Engineer: The starting design is a 70-residue minibinder against an N-acetyltransferase from Flavobacteriaceae.

Target sequence: MGVSETTYLSFLTKKDARSLSSLMVSNKERFQRYFPKTLAQNLSVLDSETYIKNKAKERTDKTEFTFAIKETTSQLVAGLVILKDIDWNNKEGELAYCIGSNFEGKGLMKKAISEVSKIAFSKLQFSTLKIIVHKTNTASIRVAEKTGFIWKKTLLQEYTPPGESPMDMELYELERNN

Starting design: MAEYLYEQFIMYLFLNFDPPAREVVEEALEDGELSAEEIREALGEIYPEDVVEEIMEAVEEFLEAIEEEQ

How does it sit?

Analyst: The structures and outcomes here are all computed by a model, so they are plausible but unmeasured. The binder's first helix supplies most of the interface. Its Met11, Phe14 and Leu15 cover a largely hydrophobic patch that includes target Phe11, Phe65, Phe67 and Ile119. Binder Tyr4 lies against target Tyr8, while binder Glu3 and Glu7 pair with target Lys15 and Lys70. The second helix reaches target Thr60.

Engineer: What does binder Glu7 to Asp do?

Analyst: Besides its salt bridge, Glu7 hydrogen-bonds to target Tyr8 and sits near the like charge of target Asp16. The replacement is favored by the calculation and becomes the incumbent, the design that subsequent variants build on. Asp7 keeps both bonds and nestles against target Tyr8 and Ser10. The shorter side chain probably fits more snugly while still supplying the negative charge.

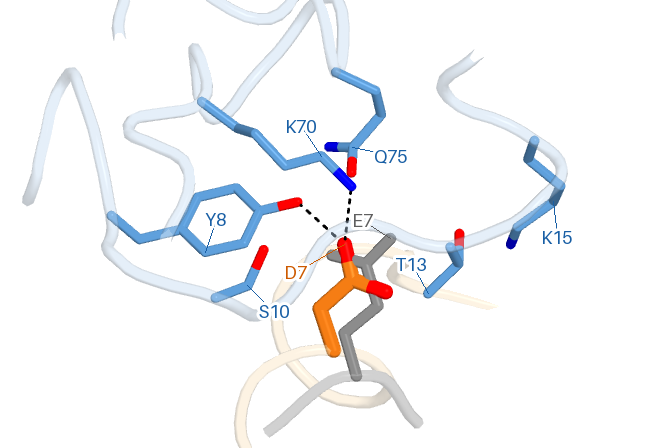
Binder Glu7 to Asp, with the old side chain gray, the new one orange, and target residues including Tyr8, Ser10 and Lys70 blue. The close-ups each come from a single predicted structure, whose polar contacts are dashed; the text goes by what most predictions agree on, which may be fewer bonds.

Engineer: And Tyr4 to Lys with Leu15 to Ala?

Analyst: At opposite ends of the binder's first helix, Tyr4 touches target Val3, Tyr8 and Thr72, and Leu15 touches target Ile119 and Lys123. This variant comes out behind in the prediction and is dropped. The model cannot place it reliably. Losing nonpolar surface is a likely cause, though either replacement could be responsible.

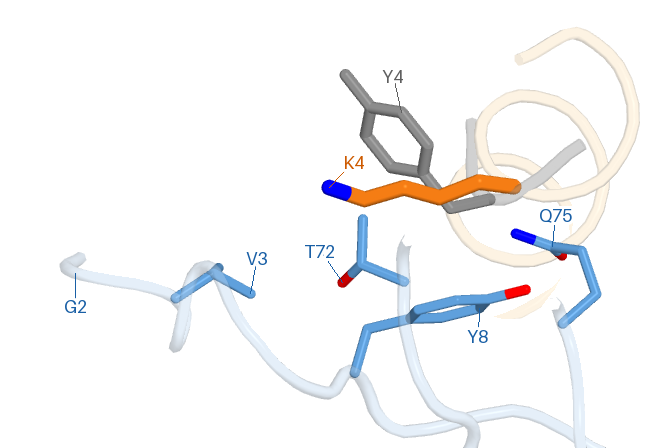
Binder Tyr4 to Lys, near target Val3, Tyr8 and Thr72.

Engineer: What about Asp50 to Glu?

Analyst: Asp50, in the binder's fourth helix, has no lasting contact with the target. The prediction is essentially unchanged, so the incumbent stays. Glu50 carries the same charge and likewise finds no partner.

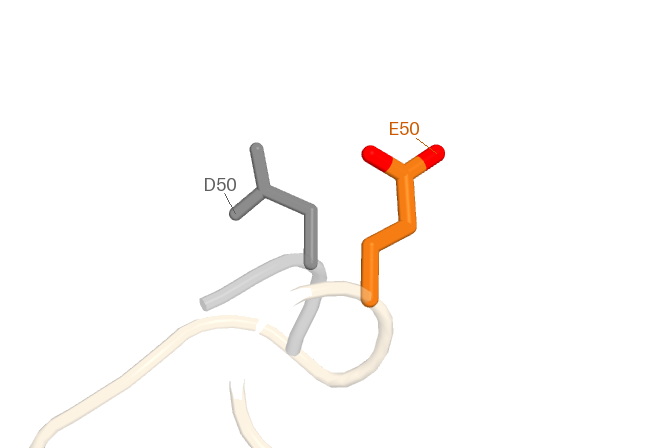
Binder Asp50 to Glu, with no target residue near enough to draw.

Engineer: How does binder Met11 to Trp fare?

Analyst: Met11, midway along the first helix, rests on target Leu9, Ser10, Phe11 and Phe67. Tryptophan is predicted to diminish binding sharply, and Met11 remains. No dependable bound arrangement emerges. Presumably a flexible methionine fits a space that cannot take a rigid double ring.

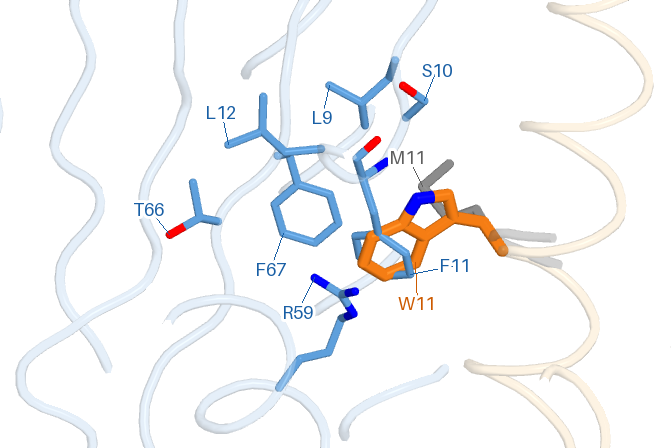
Binder Met11 to Trp, laid onto the earlier design's pose beside target Ser10, Phe11 and Phe67.

Engineer: Take Glu3 to Gln together with Phe17 to Tyr.

Analyst: Binder Glu3 pairs with target Lys15 and touches target Gln75, while Phe17, in the loop after the first helix, has no regular partner. The pair comes out ahead in the prediction, and both are kept. Gln3 lies against those same target residues and trades the salt bridge for a hydrogen bond to target Asp16. Tyr17 grazes target Lys123, which loses its hydrogen bond to binder Asn16. A neutral amide may suit the neighborhood of an aspartate better than an acid does, but the two effects cannot be separated.

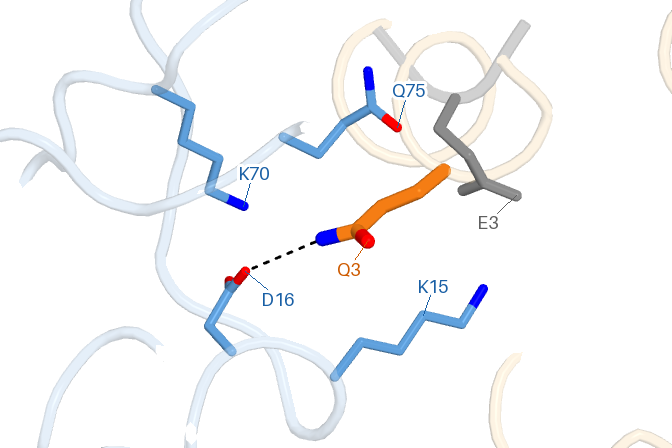
Binder Glu3 to Gln, near target Lys15, Asp16 and Gln75.

Engineer: What happens with binder Asp7 to Tyr?

Analyst: Asp7 sits among target Tyr8, Ser10 and Lys70, holding its hydrogen bond and salt bridge. Tyrosine is strongly disfavored by the calculation, so aspartate stays. The variant's placement is uncertain, but a large neutral ring cannot form the salt bridge and probably crowds the site.

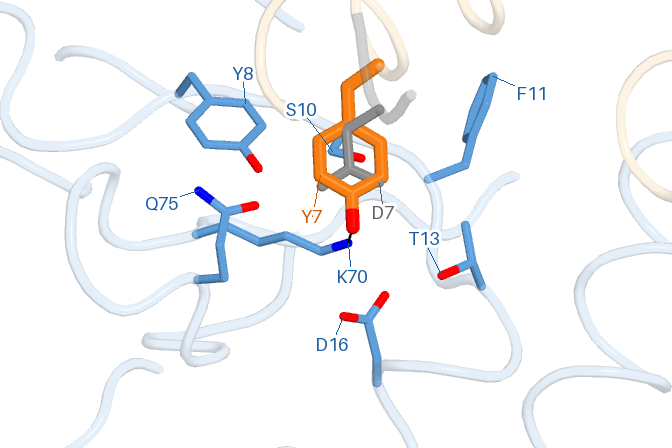
Binder Asp7 to Tyr, among target Tyr8, Ser10 and Lys70.

Engineer: And binder Gln3 to Tyr?

Analyst: Gln3 touches target Lys15 and Gln75 and hydrogen-bonds to target Asp16. The variant comes out far behind in the prediction and is set aside. Of those partners, Tyr3 retains only Gln75, and farther along, binder Phe14 loses a backbone hydrogen bond with target Lys123. The bulky ring may disturb how the whole helix sits.

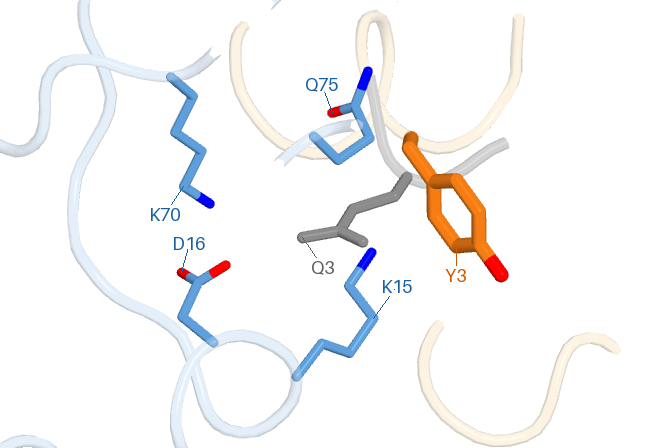
Binder Gln3 to Tyr, beside target Lys15, Asp16 and Gln75.

Engineer: What about Arg22 to Glu, in the binder's second helix?

Analyst: In the incumbent, Arg22 lies near target Arg59, another positive charge. The reversal is predicted to boost binding and is carried forward. Glu22 rests against Arg59 in a salt bridge, and binder Tyr17 gains a backbone hydrogen bond with target Lys123. Turning repulsion into attraction is the likely explanation.

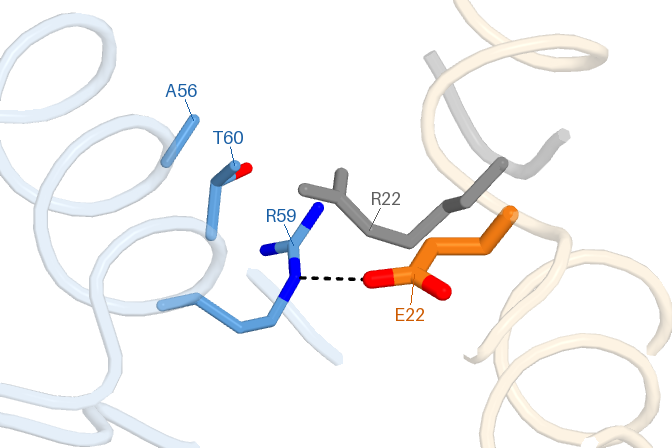
Binder Arg22 to Glu, near target Ala56, Arg59 and Thr60.

Engineer: How does binder Phe14 to Leu compare?

Analyst: Phe14, late in the first helix, contacts target Phe11, Arg59, Phe65 and Lys123. Leucine is disfavored by the calculation and is not kept. It reaches only target Phe11, the binder shifts, and its Gln3 loses hold of target Lys15 and Asp16. The broad ring seems to span this patch in a way that a smaller, branched side chain cannot.

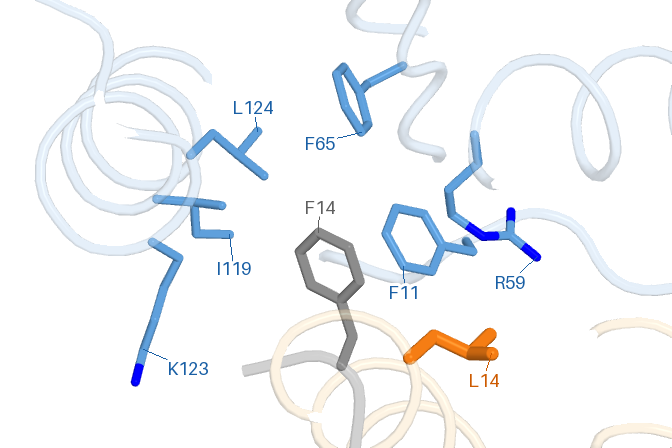
Binder Phe14 to Leu, among target Phe11, Arg59, Phe65 and Lys123.

Engineer: What does binder Gln3 to Gly do?

Analyst: It removes the side chain that meets target Lys15, Asp16 and Gln75. The variant comes out about level in the prediction, and the incumbent keeps Gln3. Gly3 only brushes target Tyr8 and Gln75. The glutamine's contacts therefore look dispensable, which suggests that tyrosine's trouble here is its bulk.

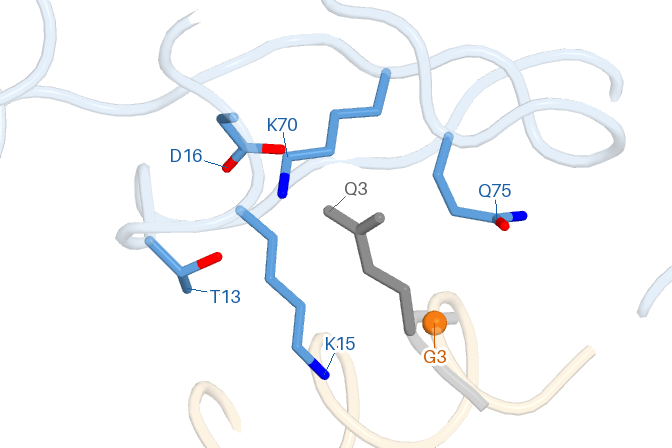
Binder Gln3 to Gly, near target Lys15, Asp16 and Gln75.

Engineer: And Asp31 to Asn?

Analyst: Asp31, in the binder's second helix, makes no consistent target contact. The replacement is neither favored nor disfavored by the calculation, and is not adopted. Asn31 has no partner either. Neighboring binder Glu30 loses its salt bridge to target Lys14, so that bridge may count for little.

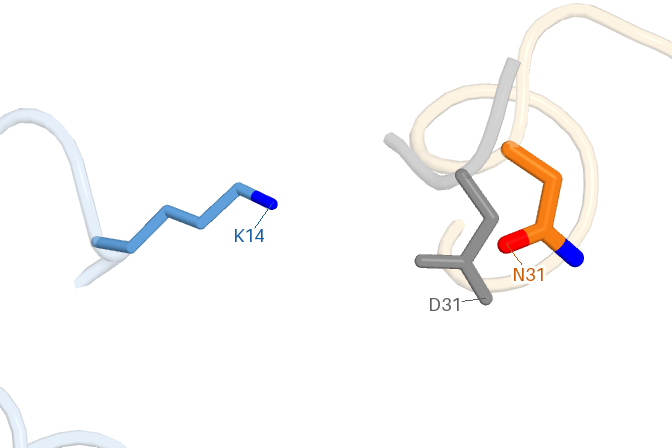
Binder Asp31 to Asn, with target Lys14.

Engineer: What of Asp7 to Leu with Asp18 to Glu?

Analyst: Binder Asp7 bonds to target Tyr8 and Lys70, while Asp18, in the binder's loop, just skims target Lys123. Together the replacements are predicted to diminish binding greatly, and both are discarded. The model finds no convincing placement. Leucine can make neither of the aspartate's polar bonds, which makes it the likelier cause, although Glu18 may contribute.

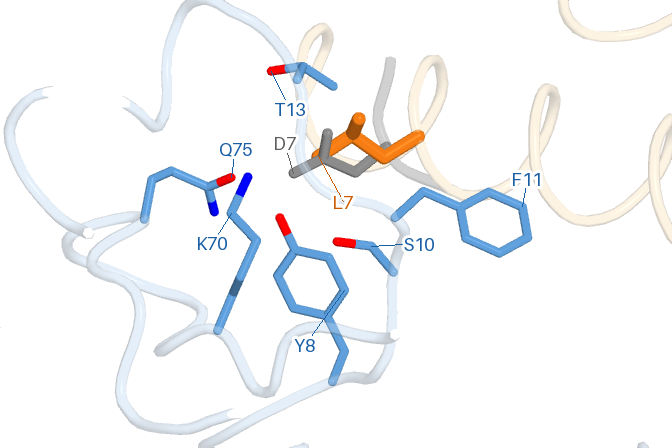
Binder Asp7 to Leu, among target Tyr8, Ser10 and Lys70.

Engineer: How about binder Phe14 to Met with Leu15 to Gln?

Analyst: Phe14 spans the patch around target Phe11 and Phe65, and Leu15 leans on target Ile119 and Lys123. This variant is heavily disfavored by the calculation, leaving the incumbent in place. Met14 touches target Phe11, Ile119, Lys123 and Leu124 but misses target Arg59 and Phe65. Gln15 scarcely reaches the leucine's former partners. Giving up a ring and adding a polar amide probably leaves the hydrophobic patch poorly covered, though each replacement's share is unknown.

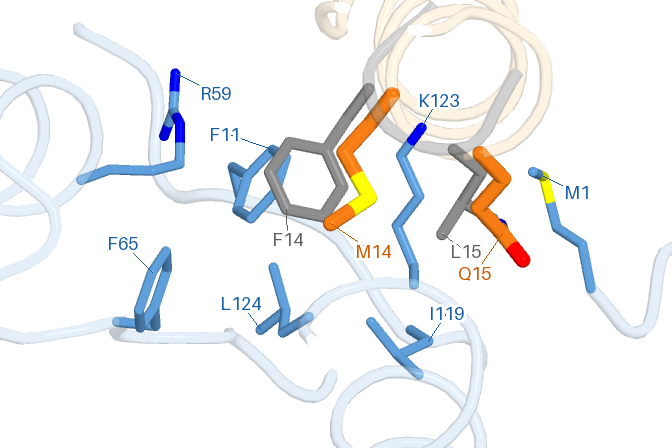
Binder Phe14 to Met and Leu15 to Gln, near target Phe11, Phe65, Ile119 and Lys123.

Engineer: What happens with Gln8 to Leu?

Analyst: Gln8, on the binder's first helix, has only glancing contact with target Tyr8 and Leu9. Predicted binding is about the same, so Gln8 stays. Leu8 merely grazes target Tyr8, and is apparently too peripheral for its hydrophobic surface to help.

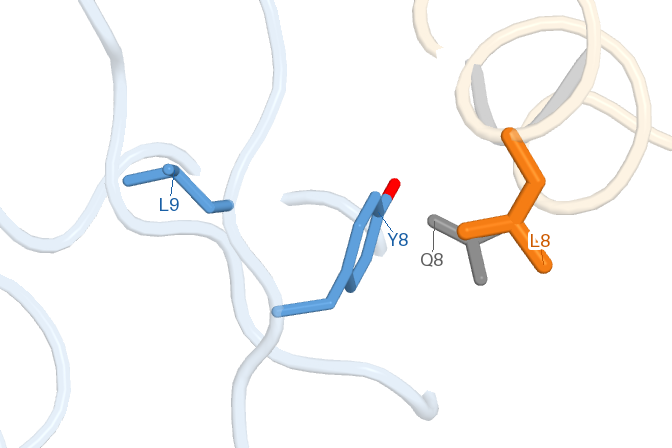
Binder Gln8 to Leu, beside target Tyr8 and Leu9.

Engineer: And Ile10 to Met with Glu69 to Leu?

Analyst: Ile10, in the binder's first helix, lightly touches target Phe11, and Glu69, in its fourth, has no stable target contact. The pair is favored by the calculation and gives the new incumbent. Met10 touches just as lightly, and Leu69 gains no partner. Elsewhere, binder Asp7 adds a hydrogen bond to target Ser10, and binder Glu23 leaves target Thr60 to pair with target Arg59 in place of binder Glu26. The replaced residues' own contacts do not explain the gain.

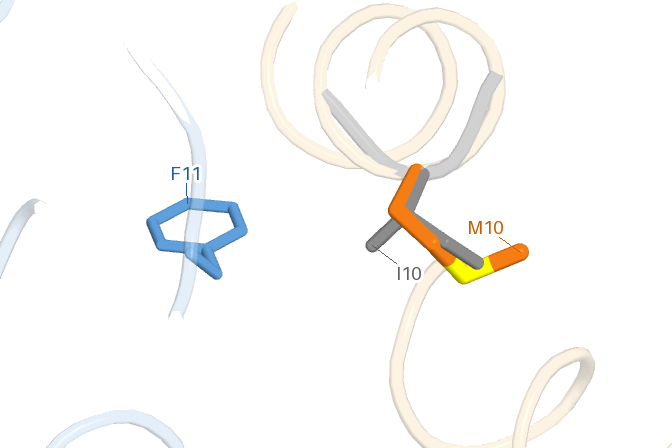
Binder Ile10 to Met, beside target Phe11.

Engineer: What about Met10 to Ile with Pro19 to Gln?

Analyst: Binder Met10 skims target Phe11, and Pro19, in the binder's loop, has no persistent target contact. The variant comes out behind in the prediction and is dropped. Neither position engages the target any differently. However, binder Asp7 loses its bond to target Ser10, and binder Glu23 and Glu26 return to their earlier partners, while binder Asp18 gains a salt bridge to target Lys123. Methionine may help indirectly, or proline may stiffen the loop, but neither effect is isolated.

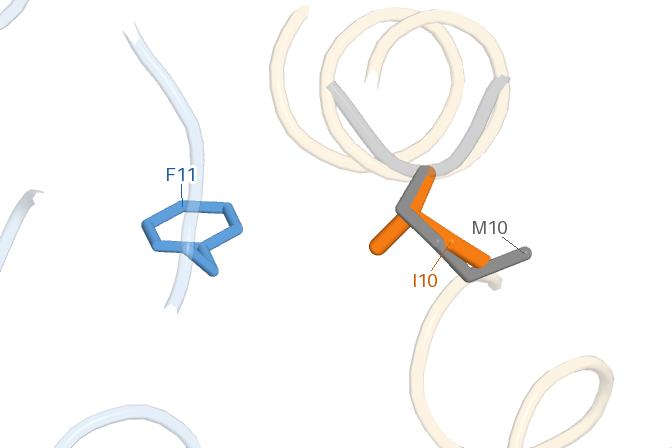
Binder Met10 to Ile, beside target Phe11.

Engineer: Which design is best overall?

Analyst: The incumbent carrying Glu3 to Gln, Glu7 to Asp, Ile10 to Met, Phe17 to Tyr, Arg22 to Glu and Glu69 to Leu. It comes out far ahead of the start in the prediction, and its interface is modelled with confidence.

Final design: MAQYLYDQFMMYLFLNYDPPAEEVVEEALEDGELSAEEIREALGEIYPEDVVEEIMEAVEEFLEAIEELQ

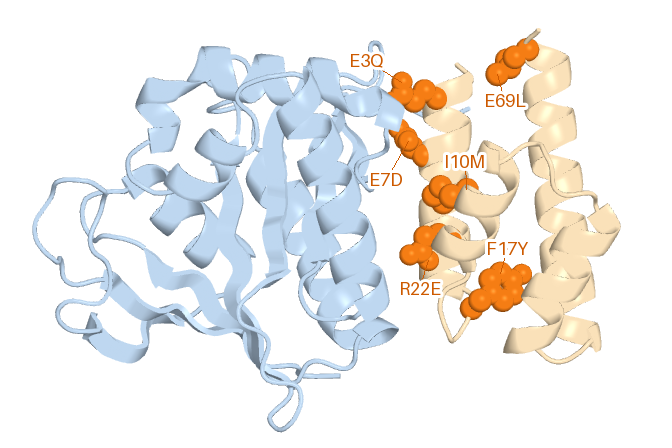
The whole final complex, with the target pale blue, the binder pale orange, and side chains that differ from the start as orange spheres.

Engineer: So what does this target want from a binder?

Analyst: The predictions favor a helix that combines a polar anchor with a hydrophobic face. The anchor is a short acid at binder position 7, meeting target Tyr8, Ser10 and Lys70. The face has a flexible methionine at 11, against target Phe11 and Phe67, and an aromatic ring at 14, reaching target Phe11 and Phe65. Binder Tyr4 and Leu15 look worth keeping, though the evidence comes only from paired replacements. On the second helix, an acid at 22 is favored opposite target Arg59.

Binder position 3 accepts glutamine or glycine, and the replacements at 8, 31 and 50 make little difference. Binder Gln3, Met10, Tyr17 and Leu69 belong to favored pairs, so their individual worth is unsettled. The predictions argue against large rings at 3, 7 and 11, against losing the acid at 7 or the ring at 14, and against a positive charge facing target Arg59.